# Mutating a nanobody against D,D-heptose 1,7-bisphosphate phosphatase

Target, D,D-heptose 1,7-bisphosphate phosphatase from Myxococcota: MIVHVPDRSRLRAGDHPRAALFLDRDGVLMEDVHFARSADDVRVLPRTREALDAVRADFALVVVTNQSGLARGFFDEEALAAMHAKLDEACALDAFYACPHHPEGAVARWASTCACRKPEPGLLLAAAEAHDLALDRSVMIGDAPRDVEAGRRAGVRSLLLENGHSLFEALEWIR

Starting nanobody, numbered sequentially along the chain: QVQLQESGGGLVQAGGSLRLSCAASGNTFSTSNQGWYRQAPGKEREFVAAITVVDFPFYADSVKGRFTISRDNAKNTVYLQMNSLKPEDTAVYYCASSLRTYWGQGTQVTVSS

The two are predicted to dock like this:
Amino acid sequence: MIVHVPDRSRLRAGDHPRAALFLDRDGVLMEDVHFARSADDVRVLPRTREALDAVRADFALVVVTNQSGLARGFFDEEALAAMHAKLDEACALDAFYACPHHPEGAVARWASTCACRKPEPGLLLAAAEAHDLALDRSVMIGDAPRDVEAGRRAGVRSLLLENGHSLFEALEWIR
Amino acid sequence: QVQLQESGGGLVQAGGSLRLSCAASGNTFSTSNQGWYRQAPGKEREFVAAITVVDFPFYADSVKGRFTISRDNAKNTVYLQMNSLKPEDTAVYYCASSLRTYWGQGTQVTVSS
Repeated sequence: MIVHVPDRSRLRAGDHPRAALFLDRDGVLMEDVHFARSADDVRVLPRTREALDAVRADFALVVVTNQSGLARGFFDEEALAAMHAKLDEACALDAFYACPHHPEGAVARWASTCACRKPEPGLLLAAAEAHDLALDRSVMIGDAPRDVEAGRRAGVRSLLLENGHSLFEALEWIR
Repeated sequence: QVQLQESGGGLVQAGGSLRLSCAASGNTFSTSNQGWYRQAPGKEREFVAAITVVDFPFYADSVKGRFTISRDNAKNTVYLQMNSLKPEDTAVYYCASSLRTYWGQGTQVTVSS
């Protein structure tokens, strides 16, 4: 997995173990453009920062994302870091956990099965271990069944962001 | 596309209990999030409780420990068990499906002191 913790991260703020809000990237924080390849493809969804600001006092904000575009050779780790830096500038997130793998990938170092590609829980479990996060007080939000299943397998309450709804609407339930 | 019908409201004394039901018809019930909201006169509609597609419940702080949400996929019905009712719980209670997409017409709950 590929991990990015922004310099301004608040992962150590508050009492520990700390609750986390685990967030899918594409279709939750930004437009899903089906393999975003560069920072120019990062388009933050409306009211995303407002929604995150309403809950950041209560939750560590951790992105958990499948990025098989790395295994497919569509972009490299430098491009991924640039995309996450742009998303962090807009959203003020605490950590990014990305799975680069796909068993049928063209890039040999990433062309494998793994424990981190959702619906496997490895991204959530790794973040919780690294940052002392309370999985039993955490929530996973994603827009696909694999996100909800990854959360369930990690023992994290999971919420499907249904089509046409914003993150702001979904966060109403977790306050 | 989805029709929701609440039932089980009424008048109850403080400390009492009620069980609300919301029968759903139309689209797939078991693949949607289900929720309860309420609206007191002159106030905004507020979240009460929800149950996700994987049966995780969420509750507003004002009702936590007193209310229990559940569902029966075989009957396409979501329930709200309301215990230890307070006058502040007096409102029209609405069920909703797919977050705030589909709504029932509401059922009145009145808690007398």

All structures and outcomes here came from computational prediction and may not reflect real binding.

## 1. F56L/F58M

In the binder's CDR2, F56 lay against target V156 and R157, and F58 against V139, R157, L159, W173 and I174. The F56L/F58M mutant was predicted to bind much more weakly, with no reliable pose. Smaller, flexible side chains probably covered this largely nonpolar surface less well than flat rings.

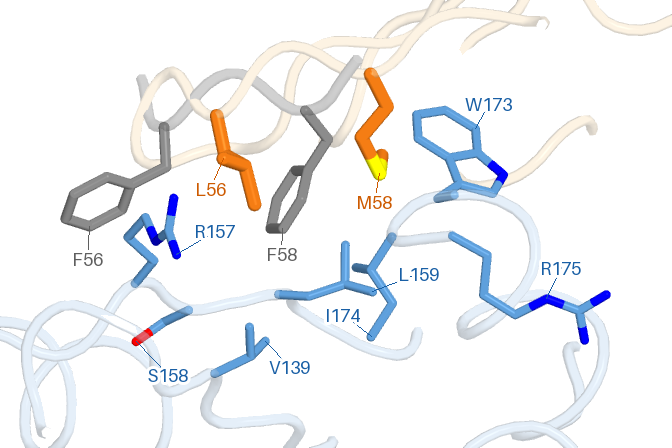
F56L/F58M near target V139, R157, L159 and W173, with old side chains gray, new ones orange and target residues blue. These views use one predicted model apiece and draw its polar contacts as dashes; some don't hold up in repeat predictions, and the text doesn't count them.

## 2. S98G

S98, in CDR3, hydrogen-bonded to target E162 and, through its backbone, to H165. S98G left predicted binding about unchanged and was not kept. Glycine only grazed the target, but binder L99 gained a backbone bond to H165 and packing against L161, perhaps compensating.

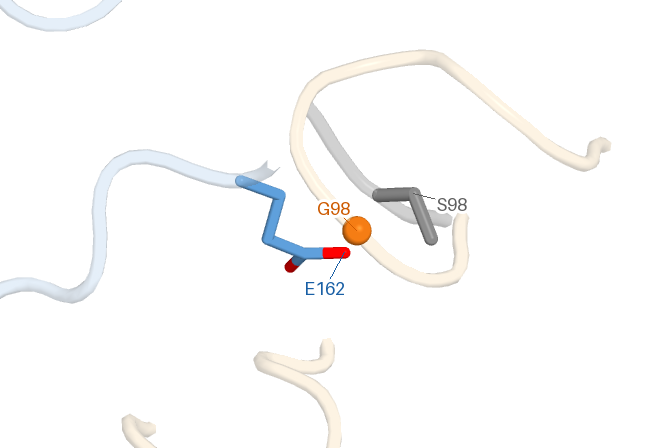
S98G beside target E162.

## 3. A50W

A50, in CDR2, rested against target W173. With A50W, predicted binding was far weaker, and no dependable complex emerged. A bulky indole probably had no room beside the target's own tryptophan.

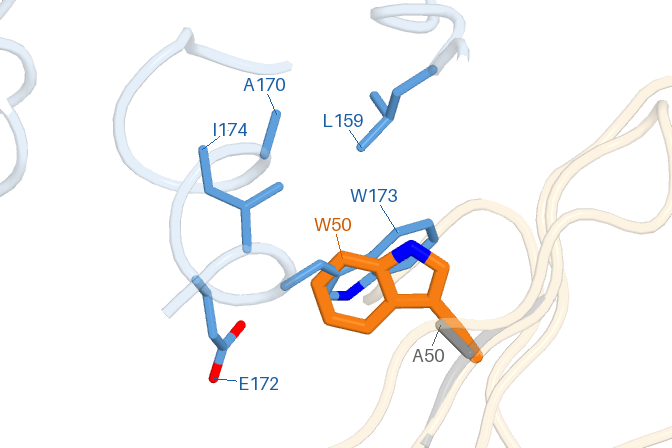
A50W laid onto the earlier pose, near target L159, E172 and W173.

## 4. A50I/R100S

Binder A50 touched target W173, while R100 in CDR3 formed a salt bridge with E172. A50I/R100S was predicted to bind much more tightly and became the best design so far. I50 still met W173, and S100 hydrogen-bonded to H165. A short polar residue may have fitted better than arginine, although this mutant could not separate the two mutations.

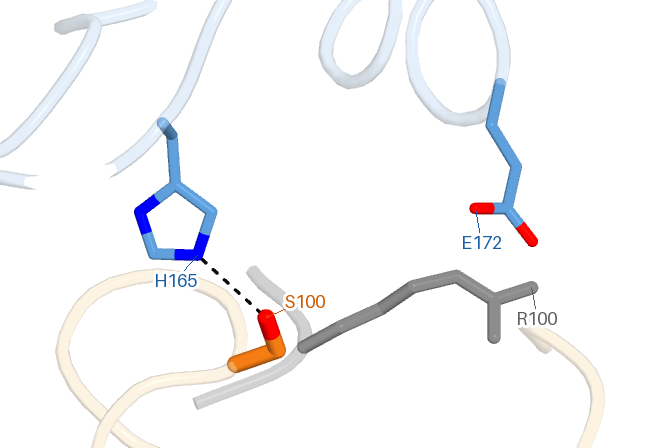
R100S with target H165 and E172.

## 5. F56T/F58L

Binder F56 now contacted target R152, V156 and R157, and F58 contacted V139, R157, W173 and I174. F56T/F58L was expected to bind far more weakly and could not be placed with confidence. Removing both rings again probably stripped away too much packing.

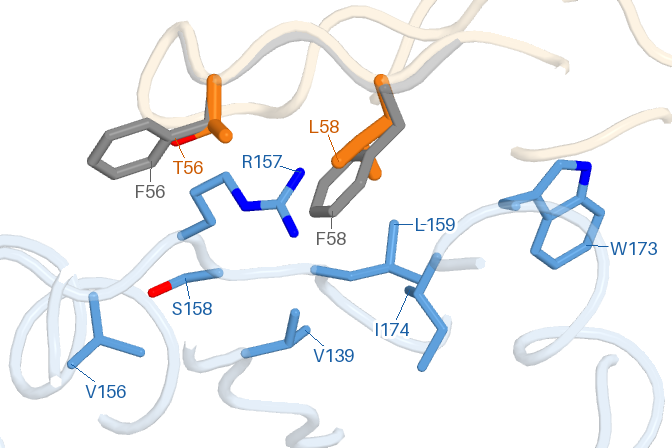
F56T/F58L laid onto the earlier pose, near target V139, V156, R157 and W173.

## 6. P57K/L99I

P57 in CDR2 brushed target R157, and L99 in CDR3 sat against L161, H165 and W173. Much weaker binding was predicted for P57K/L99I, which lacked a credible pose. Lysine may have loosened the loop or repelled R157, or isoleucine's earlier branch point may have fitted poorly.

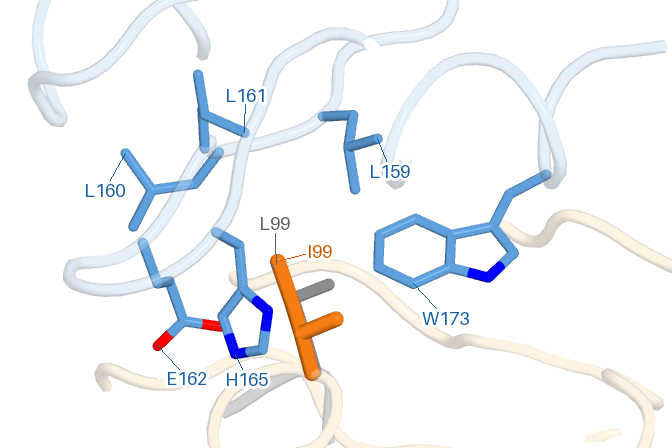
L99I among target L161, H165 and W173.

## 7. L99F/S100R

Binder L99 lay against target L161, H165 and W173, and S100 hydrogen-bonded to H165. L99F/S100R was predicted to bind far more weakly, and its placement was uncertain. Either larger side chain could have crowded CDR3 against the target.

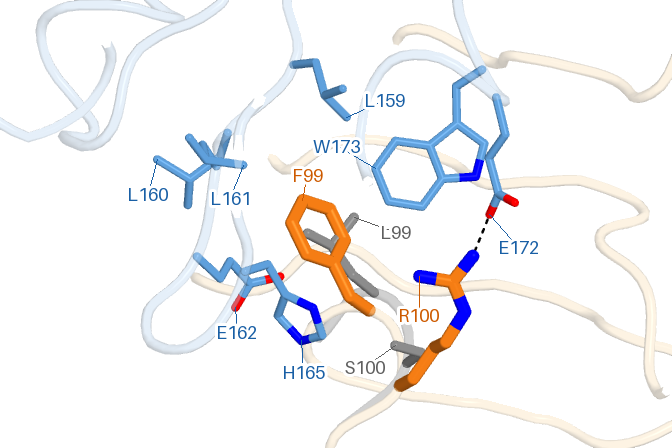
L99F/S100R near target L161, H165, E172 and W173.

## 8. I50V/S100T

Binder I50 touched target W173, and S100 bonded to H165. The model predicted weaker binding for I50V/S100T. Yet V50 kept its contact, T100 bonded to H165 through both side chain and backbone, and framework Y37 gained a hydrogen bond to target E172. These contacts did not explain the decline.

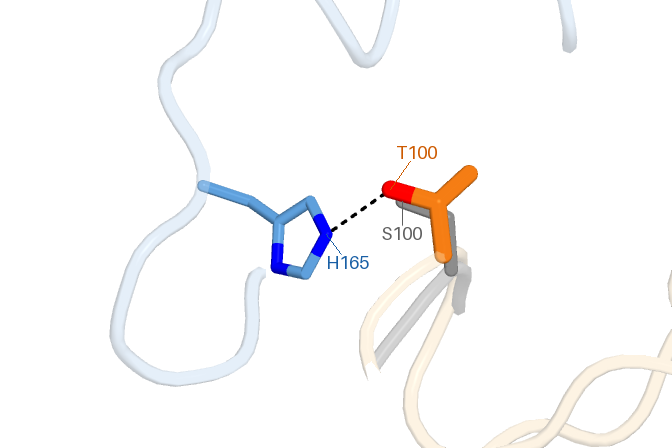
S100T beside target H165.

## 9. S100R

S100R alone replaced the binder serine bonded to target H165. Predicted binding became much weaker, with no trustworthy pose. Serine therefore mattered in this background, and arginine's length probably outweighed any attraction to target E172.

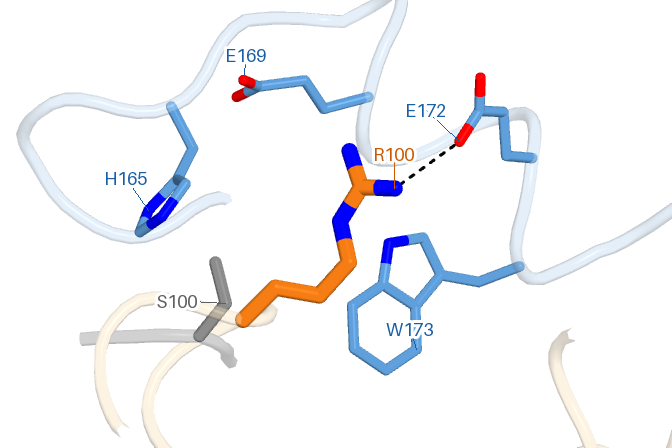
S100R near target H165, E169, E172 and W173.

## 10. T52S

T52, in CDR2, hydrogen-bonded to the backbone of target S158 and leaned on L159. The T52S mutant was predicted to bind more tightly and was carried forward. Serine preserved both contacts, while binder F58 gained packing against S158 and L159. Dropping the methyl group may have let CDR2 settle closer to this target strand.

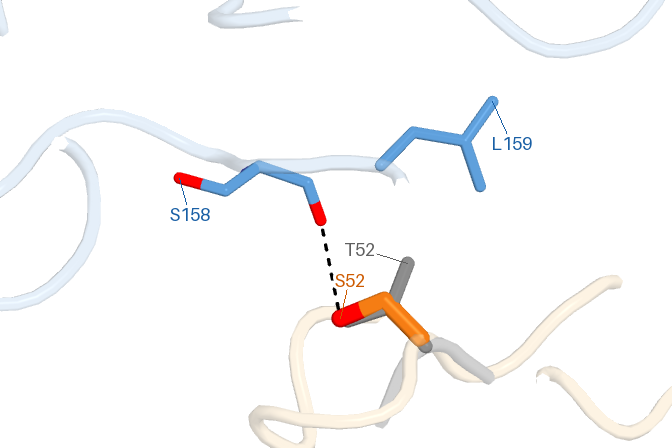
T52S with target S158 and L159.

## 11. T31I/S98G

T31 in CDR1 skimmed target L160 and E162, and binder S98 hydrogen-bonded to E162. T31I/S98G was predicted to bind about as tightly as the best design so far and was set aside. Both new residues made only glancing contact, suggesting that neither side chain position contributed much here.

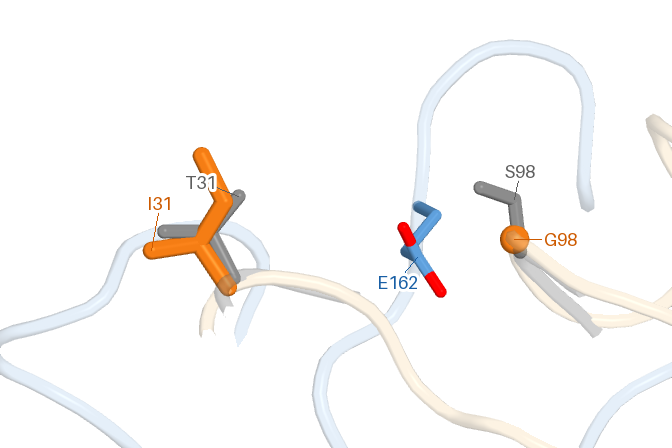
T31I/S98G near target E162.

## 12. F56L/L99F

Binder F56 covered target R152, V156 and R157, while L99 met H165 and W173 and made a backbone bond to E162. For F56L/L99F, predicted binding was far weaker and no convincing complex formed. Lost packing at 56, excess bulk at 99, or both could have been responsible.

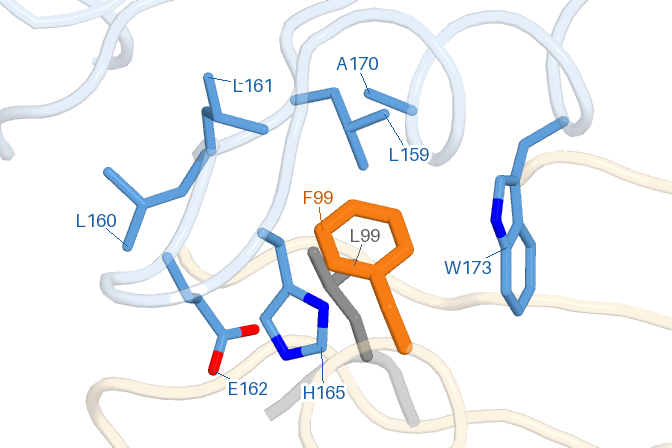
L99F among target L161, H165, A170 and W173.

## 13. N33T/S98N

N33, in CDR1, hydrogen-bonded to target E162 and the backbone of L160, and binder S98 also bonded to E162. N33T/S98N was expected to bind much more weakly and had no reliable pose. Threonine may have been too short to replace the amide's bonds, though asparagine could also have crowded position 98.

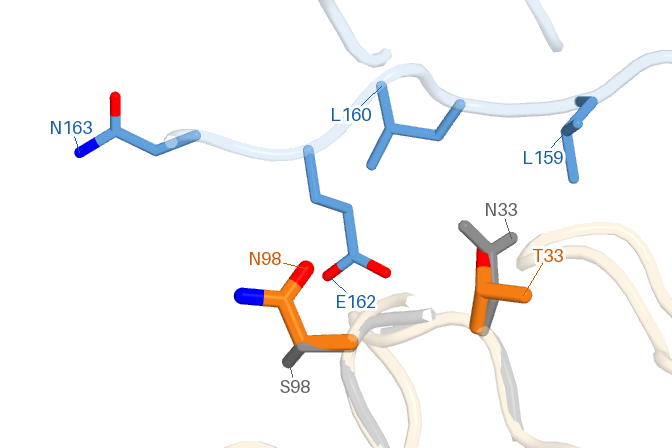
N33T/S98N laid onto the earlier pose, near target L160 and E162.

## 14. I50S/S98G

Binder I50 rested on target W173, and S98 bonded to E162. Tighter binding was predicted for I50S/S98G, making it the best design so far. S50 kept touching W173 and hydrogen-bonded to its backbone, and G98 made a backbone bond to H165. Binder N33 gained packing against L159 and W173, although F58 lost W173 and S100 lost its H165 bond. S98G had been neutral earlier, which hinted at position 50 without isolating it.

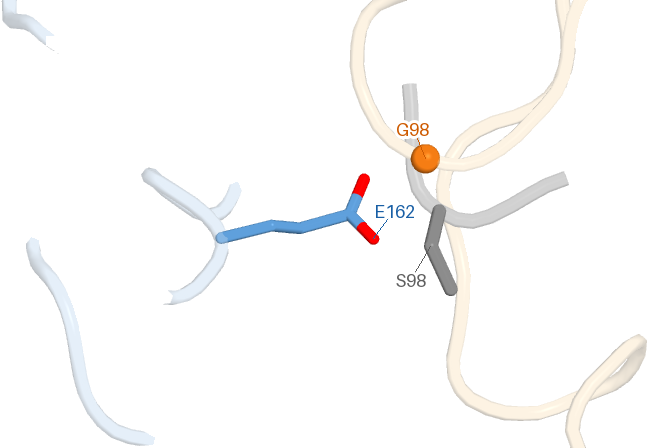
S98G next to target E162.

## 15. Q34M/G98S

Q34 in CDR1 made only faint contact with target W173, and the binder's G98 backbone bonded to H165. Q34M/G98S was predicted to bind far more weakly, leaving the pose unresolved. Serine had been tolerated at 98 before, so methionine may have disturbed CDR1, unless the altered interface now required glycine.

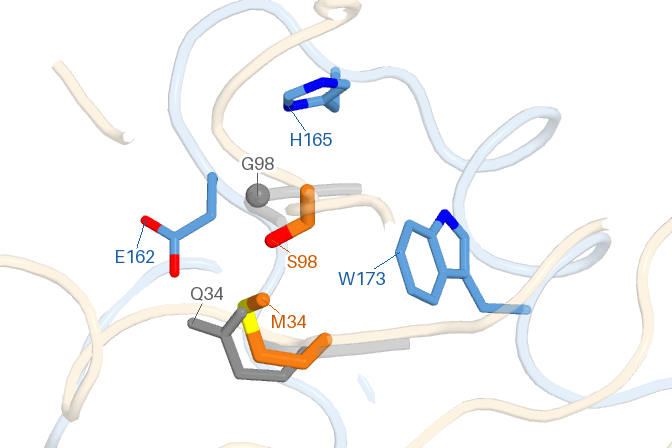
Q34M/G98S near target E162, H165 and W173.

## 16. S50G

Binder S50 touched target W173 and hydrogen-bonded to its backbone. The S50G mutant was predicted to bind more tightly and was kept. Glycine scarcely reached W173, but binder F58 regained contact with it, and framework F47 gained packing and a backbone bond to E172, while Y37 lost some contacts. Removing the side chain may have let neighbouring rings settle against the target helix.

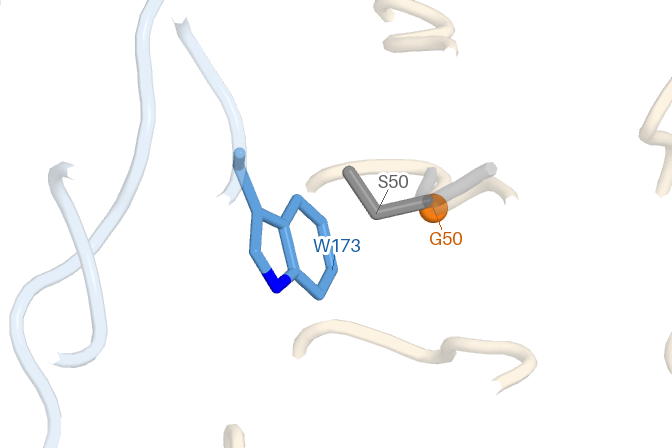
S50G beside target W173.

## What the predictions favored

The best design overall carried A50G, T52S, S98G and R100S. It was predicted to bind much more tightly than the starting nanobody, with a confidently modelled interface.

Final sequence: QVQLQESGGGLVQAGGSLRLSCAASGNTFSTSNQGWYRQAPGKEREFVAGISVVDFPFYADSVKGRFTISRDNAKNTVYLQMNSLKPEDTAVYYCASGLSTYWGQGTQVTVSS

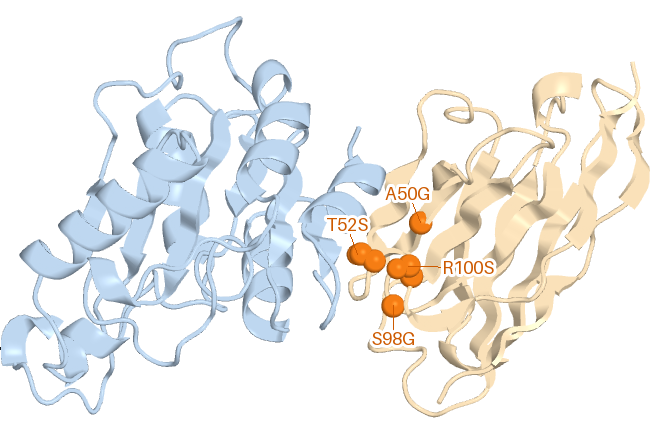
The final complex, with the target pale blue, the binder pale orange and side chains that differ from the start as orange spheres.

The predictions favored a binder that surrounded target W173 with N33, Y37, F47, F58 and L99. Phenylalanines at binder 56 and 58 covered the surface around target V139, V156 and R157, and leucine at 99 fitted against L161, H165 and A170. Every mutant replacing one of these three, or N33, had much weaker predicted binding, though each carried a second mutation.

The polar contacts favored compact side chains: asparagine at binder 33 for target E162 and the L160 backbone, serine at 52 for the S158 backbone, and serine at 100 for H165 and E169. Position 50 tolerated several side chains but finished best as glycine, while glycine at 98 was neutral on its own. The clearest things to avoid were tryptophan at 50 and arginine at 100, even though arginine could form a salt bridge.